The surface of PetF that this nanobody covered was made up of loops and an adjoining helical stretch, with many acidic side chains and a few arginines. PetF is a ferredoxin, here from the Terrabacteria group. All structures below, and every gain, loss or tie, were computed rather than measured.

Target sequence: MSQTYTVEFHNQGNIQTVEVPEDKQILQAALDAGIKLPNSCNAGVCTTCAAKIIEGEVDQREGMGLSPELQAEGYVLLCIAYPRSNLKLIPGKEDEVYDRQYPQTS

Starting nanobody: QVQLVETGGGLVQAGGSLRLSCAASGSSISYYSIGWFRQAPGKEREFVATIRMIDGSTYYADSVKGRFTISRDNGKNMVYLQMHSLKPEDTAIYYCAAALGYARRHESLFDYWGQGTQVTVSS

A model of the two together, with the target as the first chain:
Amino acid sequence: MSQTYTVEFHNQGNIQTVEVPEDKQILQAALDAGIKLPNSCNAGVCTTCAAKIIEGEVDQREGMGLSPELQAEGYVLLCIAYPRSNLKLIPGKEDEVYDRQYPQTS
Amino acid sequence: QVQLVETGGGLVQAGGSLRLSCAASGSSISYYSIGWFRQAPGKEREFVATIRMIDGSTYYADSVKGRFTISRDNGKNMVYLQMHSLKPEDTAIYYCAAALGYARRHESLFDYWGQGTQVTVSS
């Protein structure tokens, strides 16, 4: 029987909460519960589902994932992240991480 | 990738003190959380303490809070576990472990482990 954690999404003063089993992706659980979160590839190859951890820990080693630097700063890709504690997250962080994760000549 | 070497284990009487050291080597150690886990004979390995290398944030198991202090040496990739008021139930092999990113206590997040150092607390 898997552990279930409470995940809070802190979106510009609004807090939405979902219960997420440890073996389910955080993004999928939130979408299944009707919480509207940014998403696109849902496979860890883009940054659309990027969020910032306020409190807690996740396993996001599936797929391509974020660079070590971004992970150390507390960023997470919700589509490949599994909870390992109760969490408080700030969603909608794509703009903060995109150019740092995928540097390009422009 | 990351190599971890523990030192400082030994035999100590109850109420005594001991300091463990963990030397970390490898690339980008500052992006890791480094912590201590322990395993007594016949028991599951349990969390003791973790420190984030990037900012020095610490997290402790309730059983050691107030008695143990985890710290780091800035710029030398050294992590220390200062243990005070030791009890016989603290007897275990102590492992240094490293996890990329924002890990605290969940053992499954730690991919790199040292060989362990024995701590024995006699009554």

Numbering runs sequentially along each chain, not by an antibody scheme. In the starting model, the binder's CDR3 lay along the target loop around E57, between the target's R61 and R84, while binder residues Y31, R52 and L100 met the helix spanning P68 to E73. Each candidate carried one or more swaps in the binder and was compared with the parent, the best design up to that point.

## Candidate 1: L109A

Predicted binding was weaker with L109A. The parent's leucine, in CDR3, rested against the target's E57, V58, D59 and R84, and with alanine the complex could not be modelled reliably. Even charged residues offer nonpolar carbon surface, and a lone methyl group probably covered too little of it.

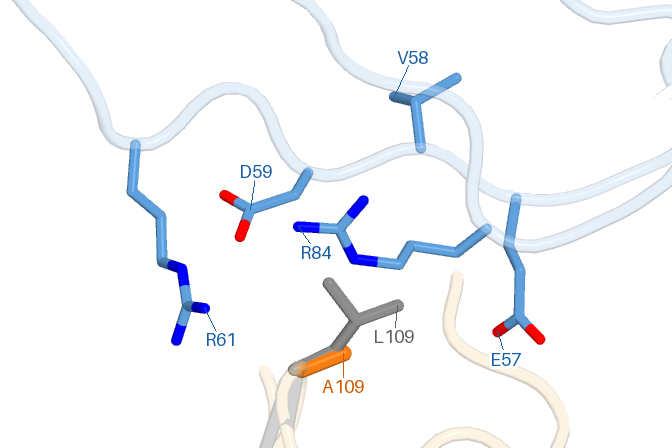
L109A overlaid on the parent's pose near target E57, V58, D59 and R84, with the old side chain gray, the new one orange and target residues blue. In every panel, a dashed line is a polar contact in that particular model; the text counts only contacts that most of the models share.

## Candidate 2: R104N/L109Y

The CDR3 pair R104N/L109Y was expected to reduce affinity. R104 had formed a salt bridge with the target's E55 and a backbone hydrogen bond to E57. Asparagine removed the charge, while tyrosine put a broad ring in the leucine's place. No dependable pose emerged, and the loss could not be assigned to either swap.

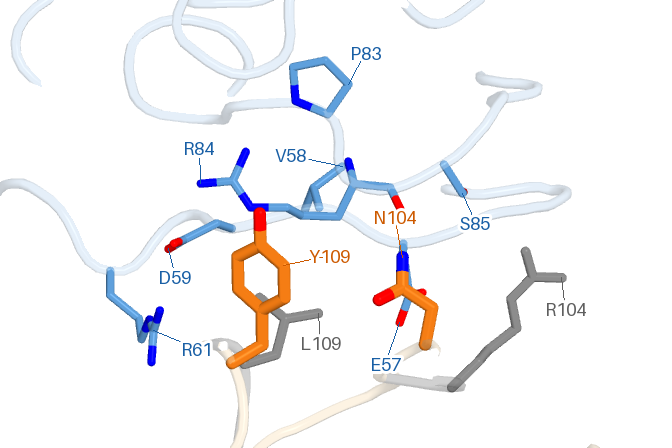
R104N/L109Y superimposed on the parent's pose, with target E57, V58, D59, R61 and R84.

## Candidate 3: S108D

S108D was predicted to boost binding. The CDR3 serine had made a backbone hydrogen bond to the target's R61. Aspartate kept that bond and added a salt bridge to the target's R84, the likely source of the gain: even an acidic surface can offer a local partner for a negative charge. This candidate became the parent.

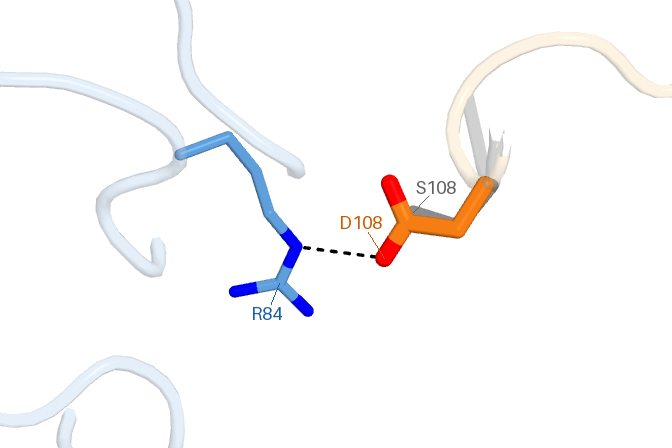
S108D shown with target R84.

## Candidate 4: G101N

G101N was predicted to be harmful. The glycine in CDR3 only grazed Q71 and A72 on the target helix, and the asparagine variant had no trustworthy placement. So slight a contact did not explain the loss, though the position may have had little room, or the loop may have needed a small, flexible residue.

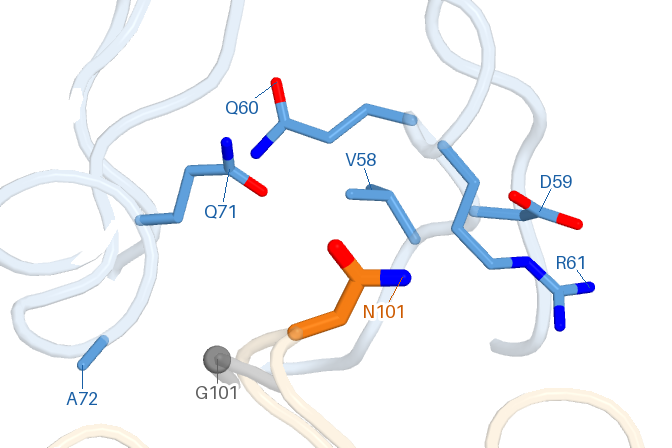
G101N among target V58, D59, Q60, R61, Q71 and A72.

## Candidate 5: D111P

With D111P, predicted binding was much weaker. The aspartate, late in CDR3, had formed a salt bridge with the target's R61, and the variant yielded no reliable complex. Proline both removes the charge and restricts the backbone, so either effect could have contributed.

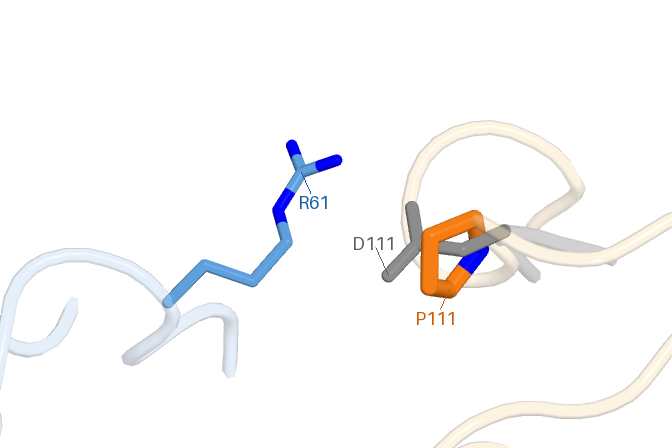
D111P shown with target R61.

## Candidate 6: D111N

D111N was expected to reduce affinity sharply, and it too left the pose uncertain. Asparagine is nearly the size and shape of aspartate and can still form hydrogen bonds, but it cannot make a salt bridge with the target's R61. Together with the proline result, this pointed to the negative charge as the important feature.

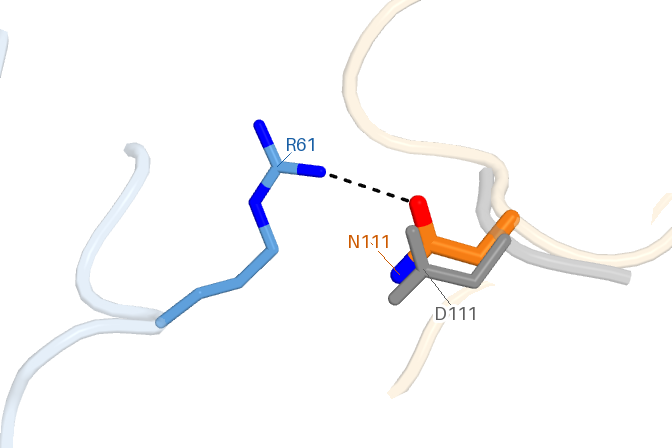
D111N shown with target R61.

## Candidate 7: R104H/L109Q

R104H/L109Q was predicted to diminish binding greatly. Histidine is shorter than arginine and mostly uncharged, and glutamine brought a polar amide to where leucine had covered the target's E57 to D59 and R84. Without a credible pose, the two effects were inseparable, although the result was consistent with a need for leucine at 109.

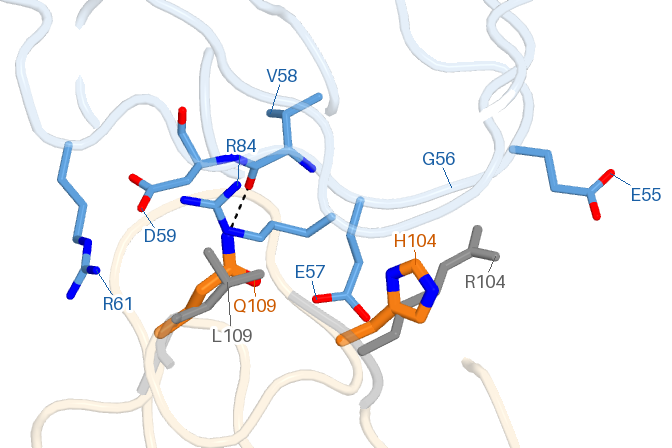
R104H/L109Q beside target E55, G56, E57, V58, D59, R61 and R84.

## Candidate 8: Y102R/L109V

Predicted binding was far weaker for Y102R/L109V. The parent's Y102, in CDR3, had lain against the target's I53 and G74, neither of which offers a charge to pair with arginine. Valine also shortened the nonpolar side chain at 109. The modelled arrangement was unreliable, and either swap might have been responsible.

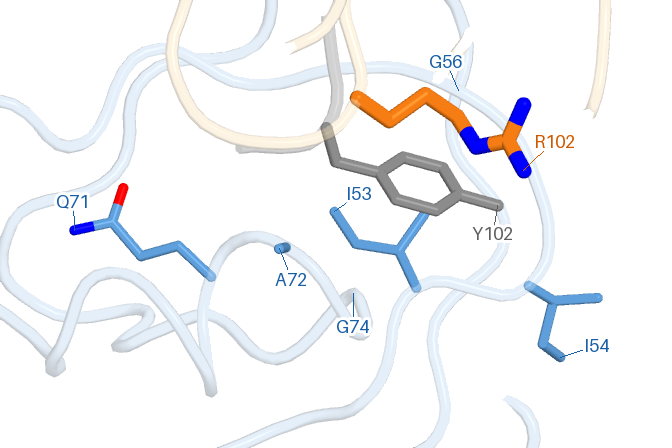
Y102R, one of the two swaps, overlaid on the parent's pose near target I53, A72 and G74.

## Candidate 9: R52M/G101S

R52M/G101S was predicted to be harmless, with no clear gain either. In CDR2, R52 had hydrogen-bonded to the backbone of the target's A72, whereas methionine found no consistent partner. S101 just brushed the target's Q71. Elsewhere, the binder's Y102 gained contact with E73, while its Y31 lost A72 and its L100 lost P68.

The R52 bond thus appeared dispensable and a small residue tolerable at 101, although offsetting effects could not be excluded. The parent was retained.

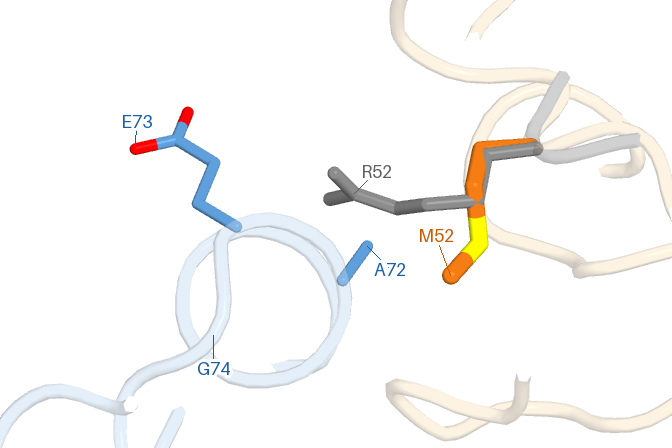
R52M, one of the two swaps, beside target A72, E73 and G74.

## Candidate 10: R104I/H106S

R104I/H106S was expected to enhance affinity greatly. Isoleucine gave up the salt bridge to the target's E55 and instead settled against G56 and E57. Serine lost the histidine's contact with the target's R84. Both CDR3 positions kept their backbone hydrogen bonds to E57, while the binder's R52 lost its bond to A72.

Close nonpolar contact with the loop may have been worth more than a salt bridge that had to compete with water, but this candidate alone could not divide the credit. Both swaps passed into the new parent.

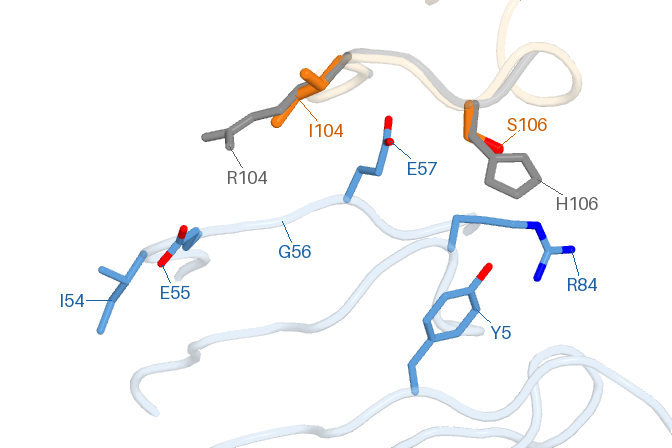
R104I/H106S with target E55, G56, E57 and R84.

## Candidate 11: Y102I

Predicted binding was stronger with Y102I. Tyrosine had touched the target's I53, E73 and G74, and isoleucine kept only G74, so the contacts did not account for the gain. A compact nonpolar side chain may simply have fitted more comfortably. The swap was carried forward.

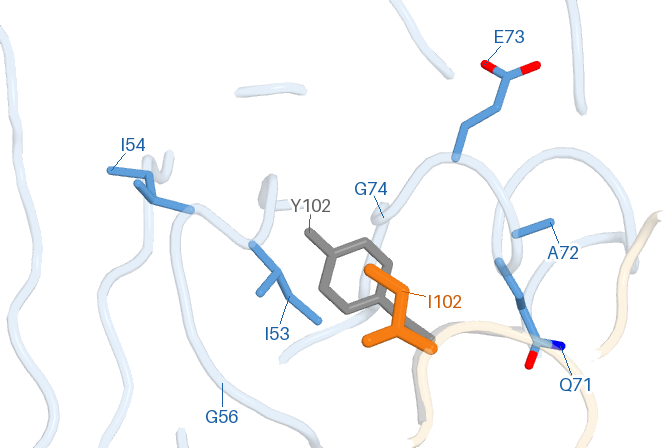
Y102I near target I53, E73 and G74.

## Candidate 12: I104R

The reversion I104R was predicted to be very harmful. It replaced the isoleucine lying against the target's G56 and E57 with a long, charged side chain, and no reliable pose remained. Arginine had been workable in earlier parents, but in this background isoleucine was clearly favored, suggesting that it had contributed much of the gain in candidate 10.

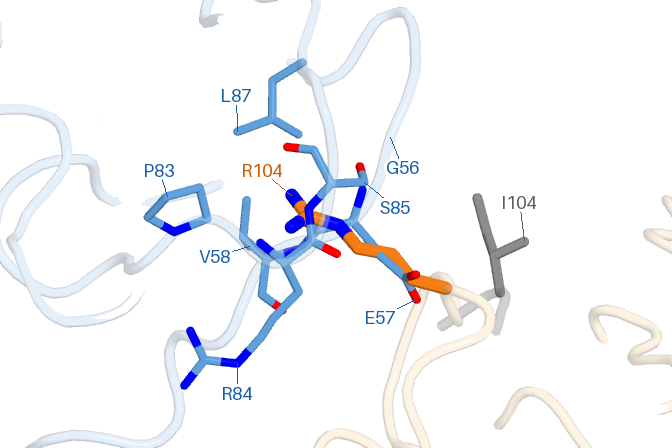
I104R superimposed on the parent's pose, near target G56, E57, V58 and R84.

## Candidate 13: S106L

S106L was predicted to diminish binding severely, and the variant could not be placed with any certainty. Serine's contact had been a backbone hydrogen bond to the target's E57, which leucine could in principle also make. The branched, nonpolar side chain may have been poorly suited to the charged surroundings of the target's E57 and R84.

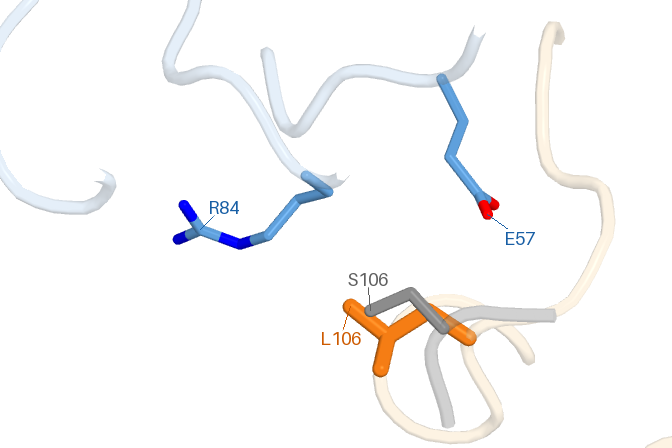
S106L beside target E57 and R84.

## Candidate 14: I102D

I102D was expected to reduce affinity substantially. Isoleucine had rested on the target's G74, and aspartate produced no convincing complex. A carboxylate there would probably shed water without gaining a positive partner, and might also be repelled by the target's nearby E73.

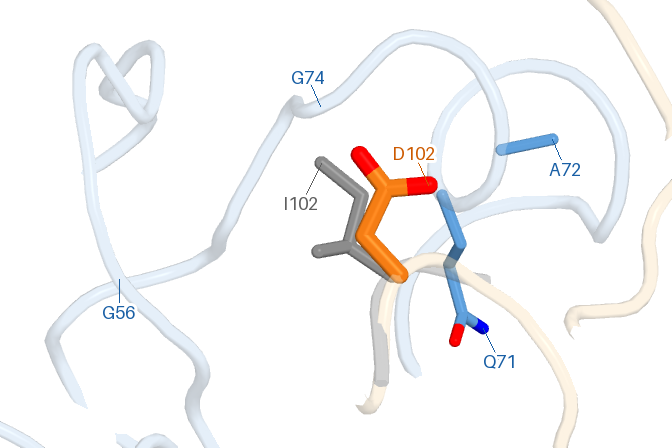
I102D overlaid on the parent's pose, with target G56, Q71, A72 and G74.

## Candidate 15: S106H

Predicted binding was essentially unchanged by the reversion S106H, so the parent kept its serine. Histidine preserved the backbone hydrogen bond to the target's E57 and regained contact with R84, to no evident benefit. This supported R104I as the main contributor in candidate 10. It also suggested that leucine's problem at 106 had been shape or lack of polarity, not size alone.

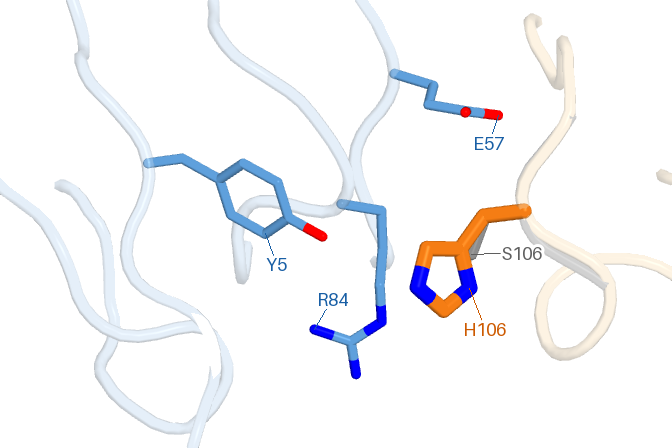
S106H with target Y5, E57 and R84.

## Candidate 16: L109V

On its own, L109V made predicted binding much weaker. Leucine had spanned the target's E57, V58, D59 and R84, but valine reached only D59. Valine is one carbon shorter and branches closer to the backbone, so the position apparently needed leucine's reach as well as its nonpolar character. This swap might also have been enough to explain the loss in candidate 8.

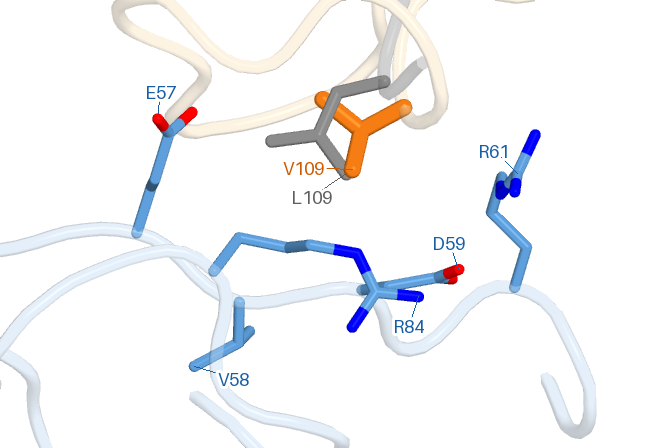
L109V among target E57, V58, D59, R61 and R84.

## Candidate 17: G101D

G101D was predicted to be highly harmful. The glycine's light contact with the target's Q71 and A72 gave way to an unreliable pose. As asparagine had also been unfavorable and serine apparently tolerated, limited space was a plausible cause, perhaps compounded by placing a negative charge beside an acidic helix.

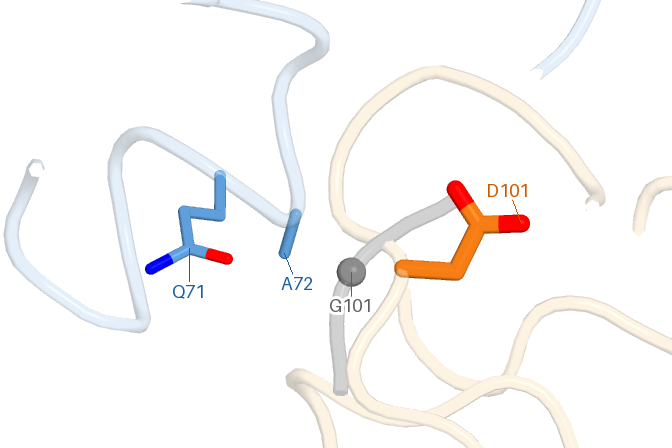
G101D superimposed on the parent's pose beside target Q71 and A72.

## The final design

The best design overall was candidate 11, which carried Y102I/R104I/H106S/S108D. Its predicted binding was much stronger than that of the starting nanobody, and its interface was modelled with confidence.

Final nanobody: QVQLVETGGGLVQAGGSLRLSCAASGSSISYYSIGWFRQAPGKEREFVATIRMIDGSTYYADSVKGRFTISRDNGKNMVYLQMHSLKPEDTAIYYCAAALGIAIRSEDLFDYWGQGTQVTVSS

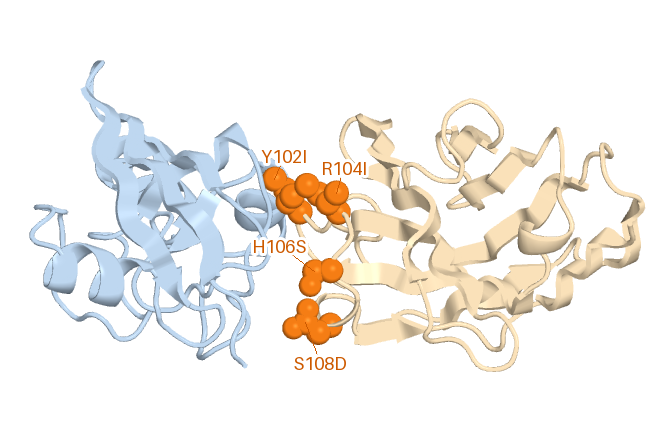
The whole final complex, with the target pale blue, the binder pale orange and side chains that differ from the start as orange spheres.

## What this target wants from a binder

The predictions favored a CDR3 held along the target loop by backbone hydrogen bonds from binder positions 104, 105 and 106 to E57, with well-fitted nonpolar side chains around them. These were leucine at 109 across the target's E57 to D59 and R84, isoleucine at 104 against G56 and E57, and isoleucine at 102 against G74. The binder's Y31, I54 and L100 covered the target helix, but were never varied.

Although the surface was acidic, the favored charges on the binder were negative ones facing the target's arginines: D111 paired with R61, and D108 with R84. D108 was retained even though it sat close to the like-charged D59 of the target. Position 106 accepted the polar serine or histidine, and 101 appeared to need glycine or perhaps serine.

The predictions argued against shortening L109, removing the charge at 111, putting leucine at 106, or placing asparagine or aspartate at 101. They also disfavored aspartate at 102 and a return to arginine at 104, where compact nonpolar side chains fared best among those tried.